# Substitutions in a nanobody against a DUF192 protein

The target is a DUF192 domain-containing protein from Eubacteriales, possibly a single domain of it.

Target sequence: MKIYNVTRDRCLADTAIMSDNFFSRLRGLMGRSSLPSGCCMVIKPCRSIHTMFMRFSLDVLFVDRRNKVVAMVCDLSPFRFSRYIKQACLAIEFPAGSLKSTGTVPGDLIEIMMHK

Starting nanobody, numbered sequentially along the chain: QVQLVESGGGSVQAGGSLRLSCAASGYSLSRFDLGWFRQAPGKEREGVAALNGRTGTAYYADSVKGRFTVSLDNAKNTVYLQMNSLKPEDTALYYCAAMRSPDDDYDEDDHGPYWGQGTQVTVSA

Backbone model:
């Protein structure tokens, strides 16, 4: 599963993991110094996130039901909370620094490409 | 919809101990990610300890490892922070926080974070 910024014609992640249980989403990242390069985690539904169990920083996108980026949080340190993003329906967590080179900004359109 | 009330703060000499409590009303804390945070004057709020309410797995900031213990009493719906071997640098306003996991939450509008009012801990040299 891949994540694209359609507006900027950029691949944001080559491998996306859908979070469908609490343990695999958060606990799979614990004890790691970082997420693997090219990886992200999609959390749905999600309007806010925390990093209380993390040992590394994250870049976070909040995306609405029309696949539009409605908020970004770059370099979210461990033991932090994001704001509550009322219009978000999902969040995408990337290794910190992943979004910098892509030029991604709020308002951009995202495509989640399913492997089938 | 979750209310958190901290207690157990106070003044203590260096090397002493205190036990902080955070009682919750509303939802059971066993469905939450739980944290203790502190803020010293002139500093940013920092994380101290975290507890997965579902699994009981605990995490600590390096500055408190081996001295602090976080725990949850499900029957009392209360999270504790046992603070031993206290140092003057532990002086701060201590807060508890709770947030539901997004992927565990069919109740997506009730996720947190929820914060207590804080309880003061003062450690004299």
């Amino acid at each position: 599963m891949k994540i694209y910024n359609v507006t900027r014609d950029r691949c944001l992640a080559d491998t996306a993991i859908m979070s469908d249980n609490f343990f695999s989403r958060l606990r799979g990242l614990m004890g790691r110094s970082s997420l693997p390069s090219g990886c992200c985690m999609v959390i749905k539904p999600c309007r806010s996130i925390h990093t209380m169990f993390m040992r590394f920083s994250l870049d976070v996108l909040f995306v609405d039901r029309r696949n539009k980026v409605v908020a970004m949080v770059c370099d979210l340190s461990p033991f932090r909370f994001s704001r509550y993003i009322k219009q978000a329906c999902l969040a995408i967590e990337f290794p910190a620094g992943s979004l910098k080179s892509t030029g991604t900004v709020p308002g951009d359109l995202i495509e989640i490409m399913m492997h089938k | 919809q979750v209310q958190l009330v901290e207690s157990g703060g106070g003044s203590v000499q260096a090397g002493g101990s205190l036990r902080l409590s955070c009682a919750a009303s509303g939802y059971s804390l066993s469905r939450f990610d739980l944290g203790w945070f502190r803020q010293a004057p002139g500093k940013e709020r920092e994380g101290v300890a975290a507890l997965n309410g579902r699994t009981g797995t605990a995490y600590y900031a390096d500055s408190v490892k081996g001295r602090f213990t976080v725990s949850l009493d499900n029957a009392k719906n209360t999270v504790y922070l046992q603070m031993n071997s206290l140092k003057p640098e532990d002086t701060a306003l201590y807060y508890c926080a709770a947030m539901r996991s997004p992927d565990d939450d069919y109740d997506e509008d009730d996720h947190g974070p929820y914060w207590g009012q804080g309880t003061q801990v003062t450690v004299s040299a």

All structures and changes in binding were predicted computationally, and none was checked by measurement.

## Trial 1: P113N

The binder's P113, in CDR3, rested against target F81. With P113N, the binder was predicted to bind less avidly, and the parent was kept. The variant could not be placed reliably on the target, so its contacts are unknown. A small polar amide may be a poor partner for the F81 ring.

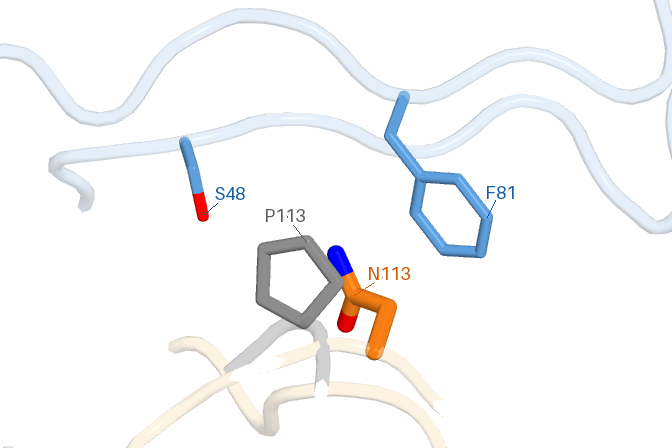
P113N near target S48 and F81, with the old side chain gray, the new one orange and target residues blue. Throughout, dashed lines are the polar contacts of just the one model drawn; a bond that most other predictions lack is treated as absent in the text.

## Trial 2: A97Q/D103E

In CDR3, A97 grazed target F81. D103 touched target N21 and F22, hydrogen-bonded to the F22 backbone and formed a salt bridge with R25. Grafting A97Q/D103E onto the parent greatly loosened its predicted grip. No dependable pose emerged. Both side chains grew, and either could have disturbed the fit.

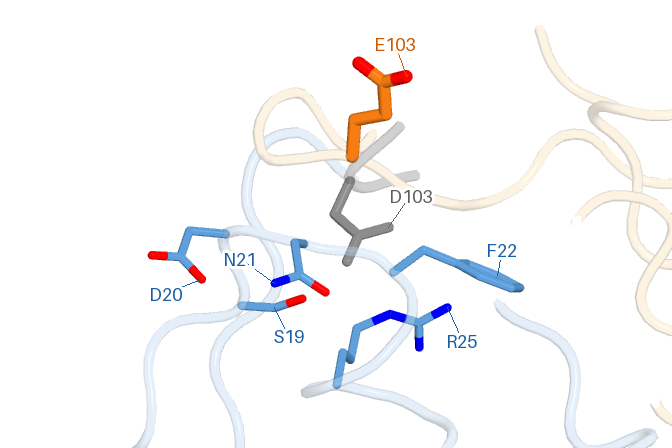
D103E near target N21, F22 and R25, with the variant laid onto the earlier design's pose.

## Trial 3: D33G

D33, in CDR1, hydrogen-bonded to target H50 and lay against H50 and F53. According to the prediction, D33G made the binder far worse at holding the target. Its placement became uncertain. Glycine removes the side chain and frees the backbone, so this lone substitution suggests that the aspartate anchors the binder at H50.

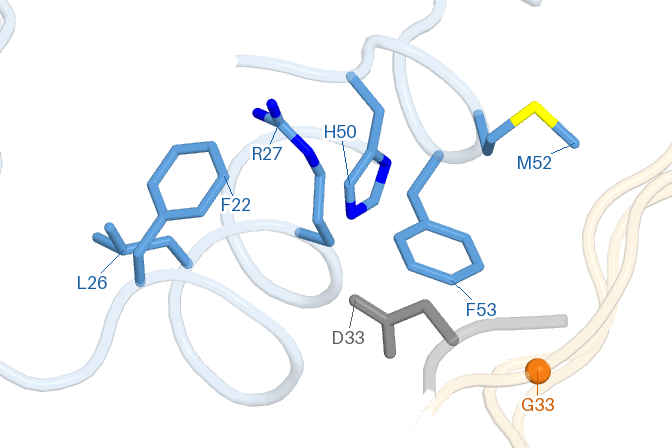
D33G near target H50, M52 and F53.

## Trial 4: R54W/P113R

R54, in CDR2, touched F22 on a target helix, while P113 touched target F81. Predicted affinity improved with R54W/P113R, and this design became the parent.

W54 reached both F22 and L26 of the target, a hydrophobic patch suited to an indole ring. R113 kept the F81 contact and added a hydrogen bond to the target's S82 backbone. Unlike asparagine, arginine is long enough to lie along a ring while donating a bond beyond it. Either substitution, or both, could account for the gain.

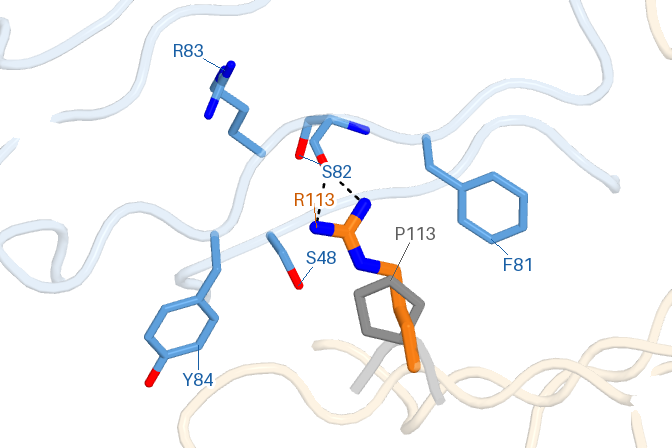
P113R near target S48, F81 and S82.

## Trial 5: G56L/P102N

G56, in CDR2, had no steady contact with the target, whereas P102, in CDR3, touched target R25 and C46. The model marked G56L/P102N as affinity-reducing.

Neither new residue engaged the target consistently. The binder's W54 lost target F22, its N52 and S101 picked up F22, and its D103 met target C46. This reshuffling suggests shifted loops, which could follow from replacing either a flexible glycine or a rigid proline.

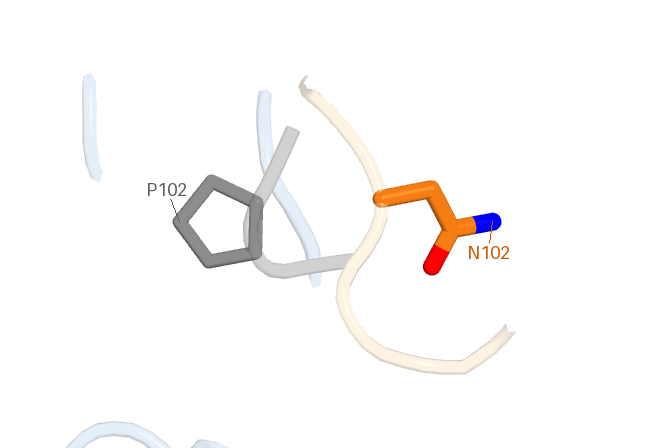
P102N, with the old binder laid onto the new pose and no target residue close enough to draw.

## Trial 6: D104G

D104, in CDR3, made no lasting contact with the target. D104G left the predicted hold far looser than the parent's, with no trustworthy pose. Target contacts do not explain this result. The aspartate may help shape CDR3, or glycine may make the loop too mobile.

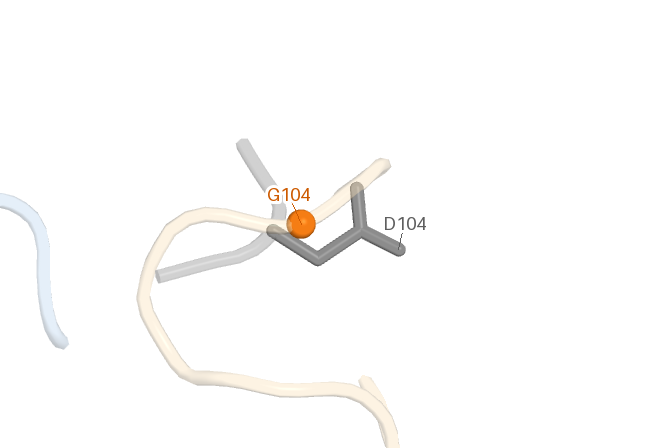
D104G, with no target residue close enough to draw.

## Trial 7: M99A/D103W

In CDR3, M99 lay against target S48, I49, H50 and F81, and D103 formed a salt bridge with target R25. With M99A/D103W, the binder was expected to bind more avidly, and both substitutions were carried forward.

A99 only brushed target H50, M52 and F81. W103 gave up the salt bridge but spread across target D20, N21 and F22 and hydrogen-bonded to the K44 backbone. Its broad ring plausibly repaid the lost contacts, although the smaller A99 may also have eased crowding.

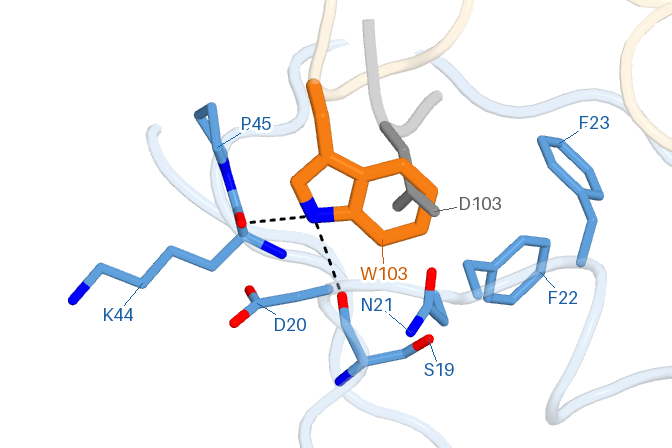
D103W near target D20, N21, F22 and K44.

## Trial 8: S101E

S101, in CDR3, had no steady partner on the target. Adding S101E to the parent improved its predicted grip, making this the new parent.

E101 lay along target R25 and formed a salt bridge with it, while the binder's R113 gained a hydrogen bond to the target's S48 backbone. The gain belongs to this one substitution. Glutamate probably supplied the charge pairing that CDR3 had lost with D103, while leaving W103 in place.

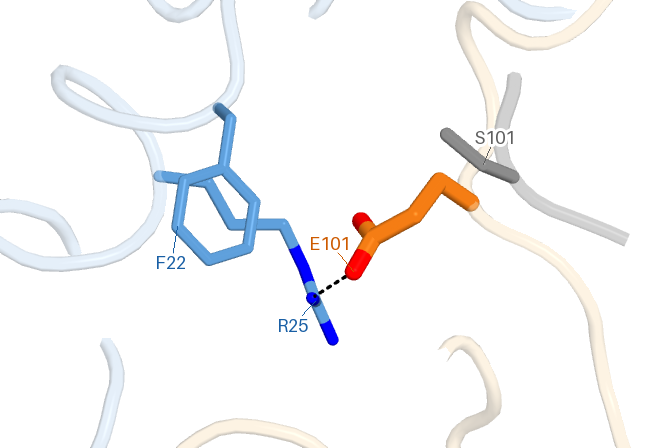
S101E near target F22 and R25.

## Trial 9: P102V/H111W

In CDR3, P102 now sat against target I43 and C46, and H111 against target Y84. The prediction was that P102V/H111W made the binder much worse at holding the target.

Neither new residue kept a steady contact. The binder's Y59 gained target M30, but its E108 lost a salt bridge to target K86 and its R113 lost the bond to the S48 backbone. Losses this scattered suggest that CDR3 had settled differently.

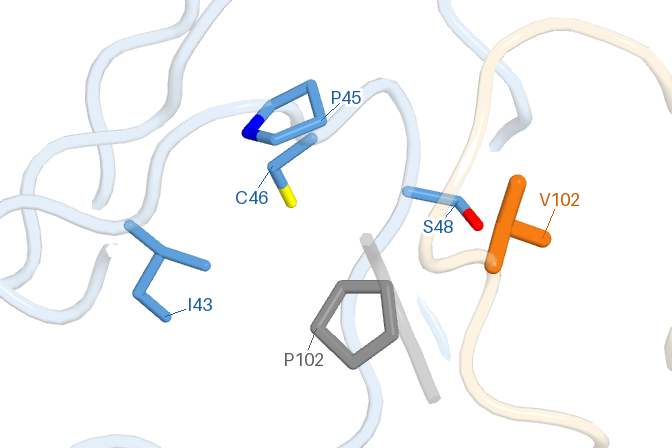
P102V near target I43, P45, C46 and S48.

## Trial 10: W54I/H111M

The binder's W54 touched target F22, and its H111 touched target Y84. Computed affinity was severely compromised by W54I/H111M.

Both replacements kept those partners. The binder's Y59 gained target M30, and its R113 traded the target's S48 backbone for that of S82. These modest changes do not explain so large a drop. Flat rings may suit the aromatic partners better than aliphatic chains do, but neither position was tested alone.

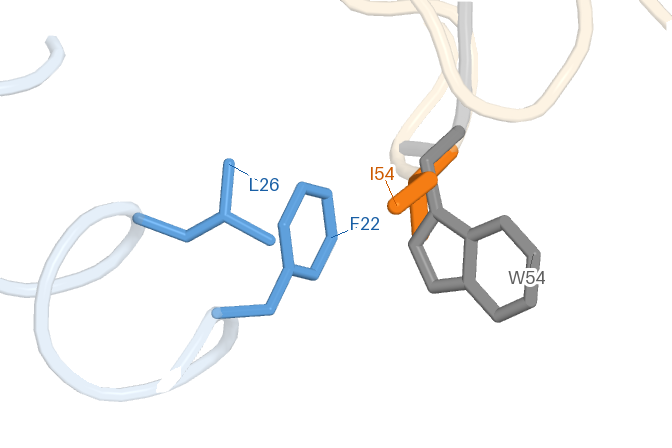
W54I near target F22 and L26.

## Trial 11: D33I/P102L

In this parent, D33 formed a salt bridge with target R25 besides its bond to H50 and its contact with F53. P102 touched target I43 and C46. D33I/P102L was modelled as strongly affinity-reducing, and no reliable complex was obtained. Isoleucine can make neither of the aspartate's polar interactions, which fits the D33G result, though losing the proline may have contributed.

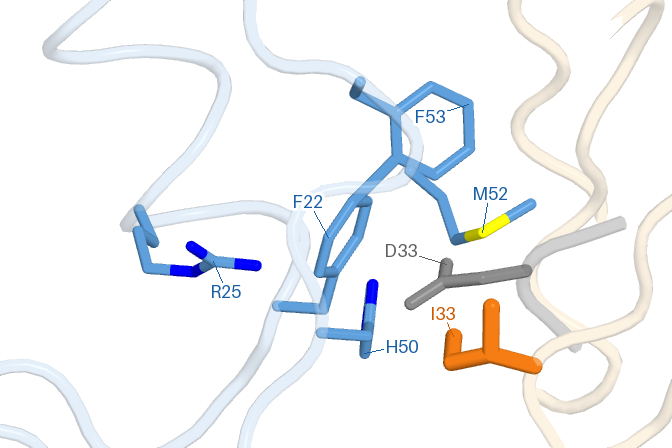
D33I near target R25, H50 and F53.

## Trial 12: W103D/H111D

The binder's W103 covered target N21, F22, R25 and P45, and its H111 touched target Y84. W103D/H111D left the computed hold looser than the parent's.

D103 regained its salt bridge with target R25 but lost the wider contact, while D111 stayed against Y84. The binder's E108 lost target K86, and its R113 exchanged bonds to target S48 for one to the S82 backbone. With E101 already serving R25, another acid probably offered less than the ring, although D111 may share the blame.

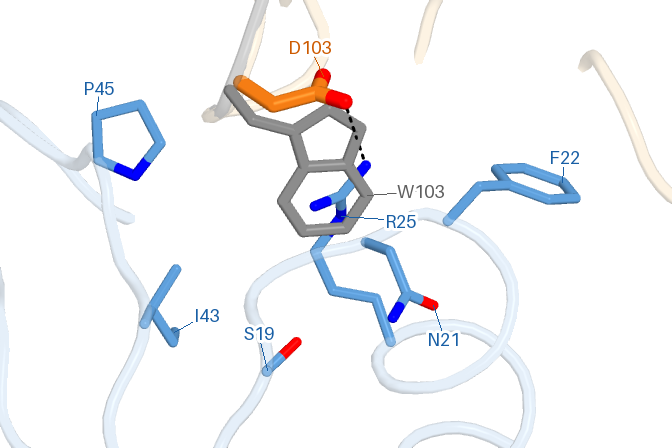
W103D near target N21, F22, R25 and P45.

## Trial 13: T55R/P102A

T55, in CDR2, lightly touched target L26 and M30, while P102 rested on target I43 and C46. With T55R/P102A, the binder was predicted to bind less avidly.

R55 lay against target L26 and hydrogen-bonded to its backbone, but A102 only skimmed target I43, P45, C46 and S48. The binder's Y59 gained target G31, and its R113 moved from the target's S48 backbone to that of I49. The new contacts may not have repaid the loss of proline's fit and rigidity.

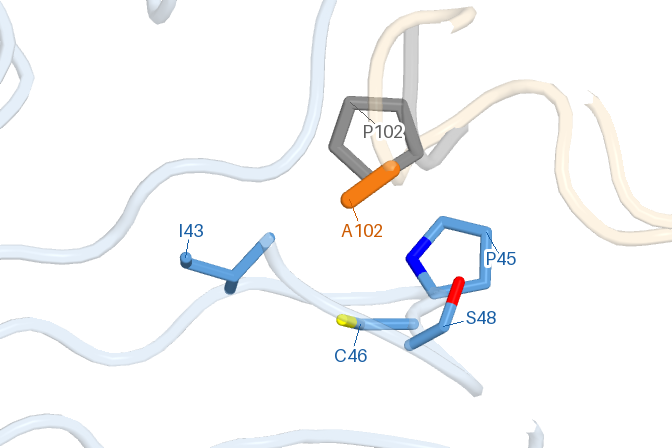
P102A near target I43, P45, C46 and S48.

## Trial 14: D33E/L51Y

The binder's D33 engaged target R25, H50 and F53, and L51, in CDR2, grazed target F53. Introducing D33E/L51Y sharply weakened the parent's modelled grip and left the binding geometry unresolved. Glutamate keeps the charge but reaches farther, so the site may need aspartate's exact length. The bulky tyrosine could equally have disrupted CDR2.

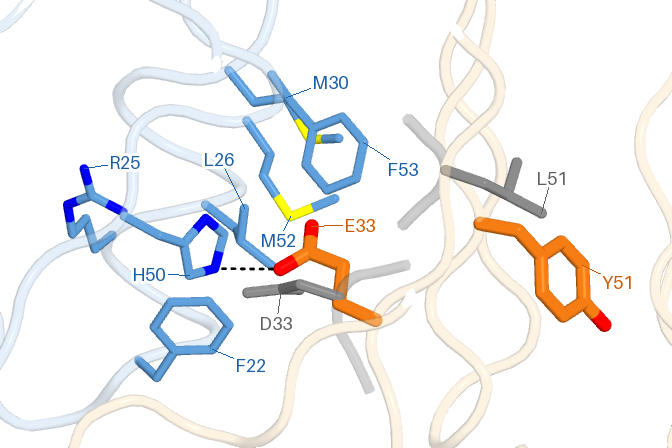
D33E/L51Y near target R25, M30, H50 and F53.

## Trial 15: L51N

The binder's L51 made only glancing contact with target F53. According to the prediction, L51N made the binder worse at holding the target.

N51 brushed F53 just as lightly, and the binder's Y106 gained a contact with target R47. These contacts do not explain the decline. Position 51 usually faces a nanobody's core, so leucine may support CDR2 from beneath.

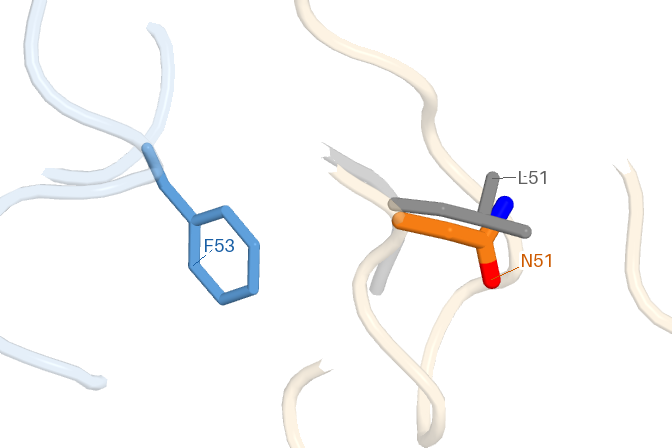
L51N near target F53.

## Trial 16: Y59H/A99P

Y59, in CDR2, lay against target F53, and A99, in CDR3, brushed target H50, M52 and F81. Expected affinity fell steeply with Y59H/A99P, and the variant had no well-defined pose. Histidine offers F53 a smaller, more polar ring, while proline constrains the backbone and removes its amide hydrogen. Either could be responsible.

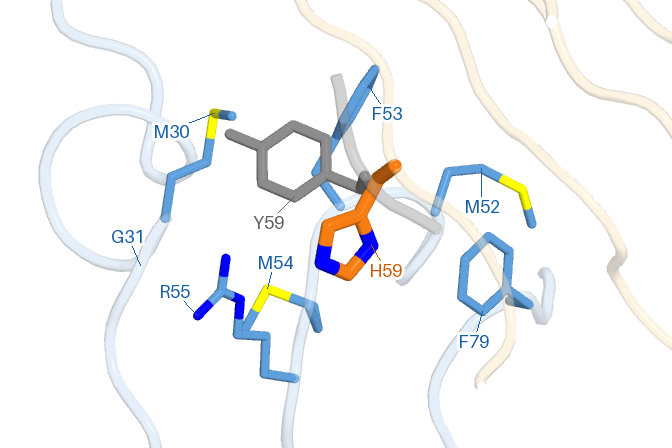
Y59H near target M30, G31 and F53.

## Trial 17: W103Y/R113W

The binder's W103 touched target N21, F22, R25 and P45. Its R113 lay on target F81 and hydrogen-bonded to both the backbone and side chain of S48. W103Y/R113W came out as strongly affinity-reducing in the prediction, with no credible placement on the target. Tyrosine covers less surface than tryptophan, and tryptophan cannot reproduce arginine's hydrogen bonding, but the two effects cannot be separated.

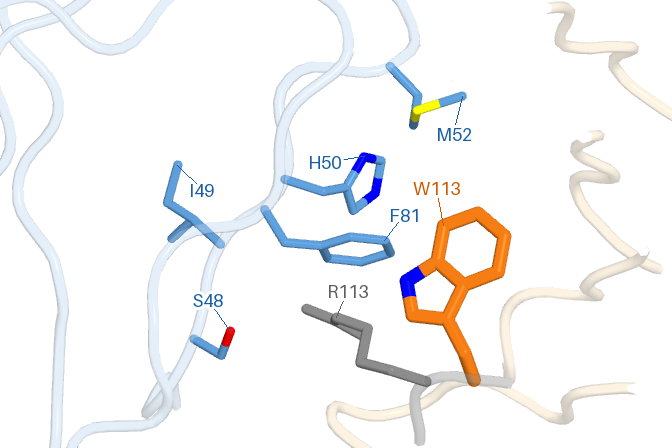
R113W near target S48, H50 and F81.

## The resulting design

The best design was the parent established in trial 8, carrying R54W/M99A/S101E/D103W/P113R. It was predicted to bind far better than the starting nanobody, with moderate confidence in the modelled interface.

Final sequence: QVQLVESGGGSVQAGGSLRLSCAASGYSLSRFDLGWFRQAPGKEREGVAALNGWTGTAYYADSVKGRFTVSLDNAKNTVYLQMNSLKPEDTALYYCAAAREPWDDYDEDDHGRYWGQGTQVTVSA

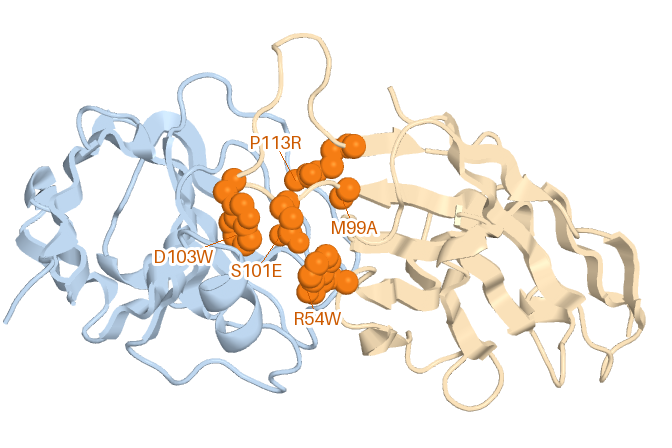
The whole final complex, with the target pale blue, the binder pale orange and the side chains that differ from the start as orange spheres.

## What the target wants from a binder

The predictions favor acidic side chains facing target R25: glutamate at binder position 101, and aspartate at 33, where it also bonds to target H50. These preferences have the clearest support, because each position was changed alone.

Around target F22 they favor broad aromatic rings, with tryptophan at binder positions 54 and 103. They also favor P102 against target I43 and C46, H111 against Y84, and R113 lying on F81 while bonding to S48. Alanine appears sufficient at binder position 99. These preferences rest on paired substitutions and are less certain.

The target's M52, F53, F79 and F81 form a hydrophobic surface, covered in the model by binder F37, A50, N52, Y59 and W115, while binder E108 pairs with target K86. Of these binder residues, only Y59 was varied.

The predictions argue against replacing the binder's D33 or P102, and against assuming that a similar side chain will do. They also warn against treating residues with little target contact as free to change, since binder L51 and D104 both mattered, probably by holding the loops in shape.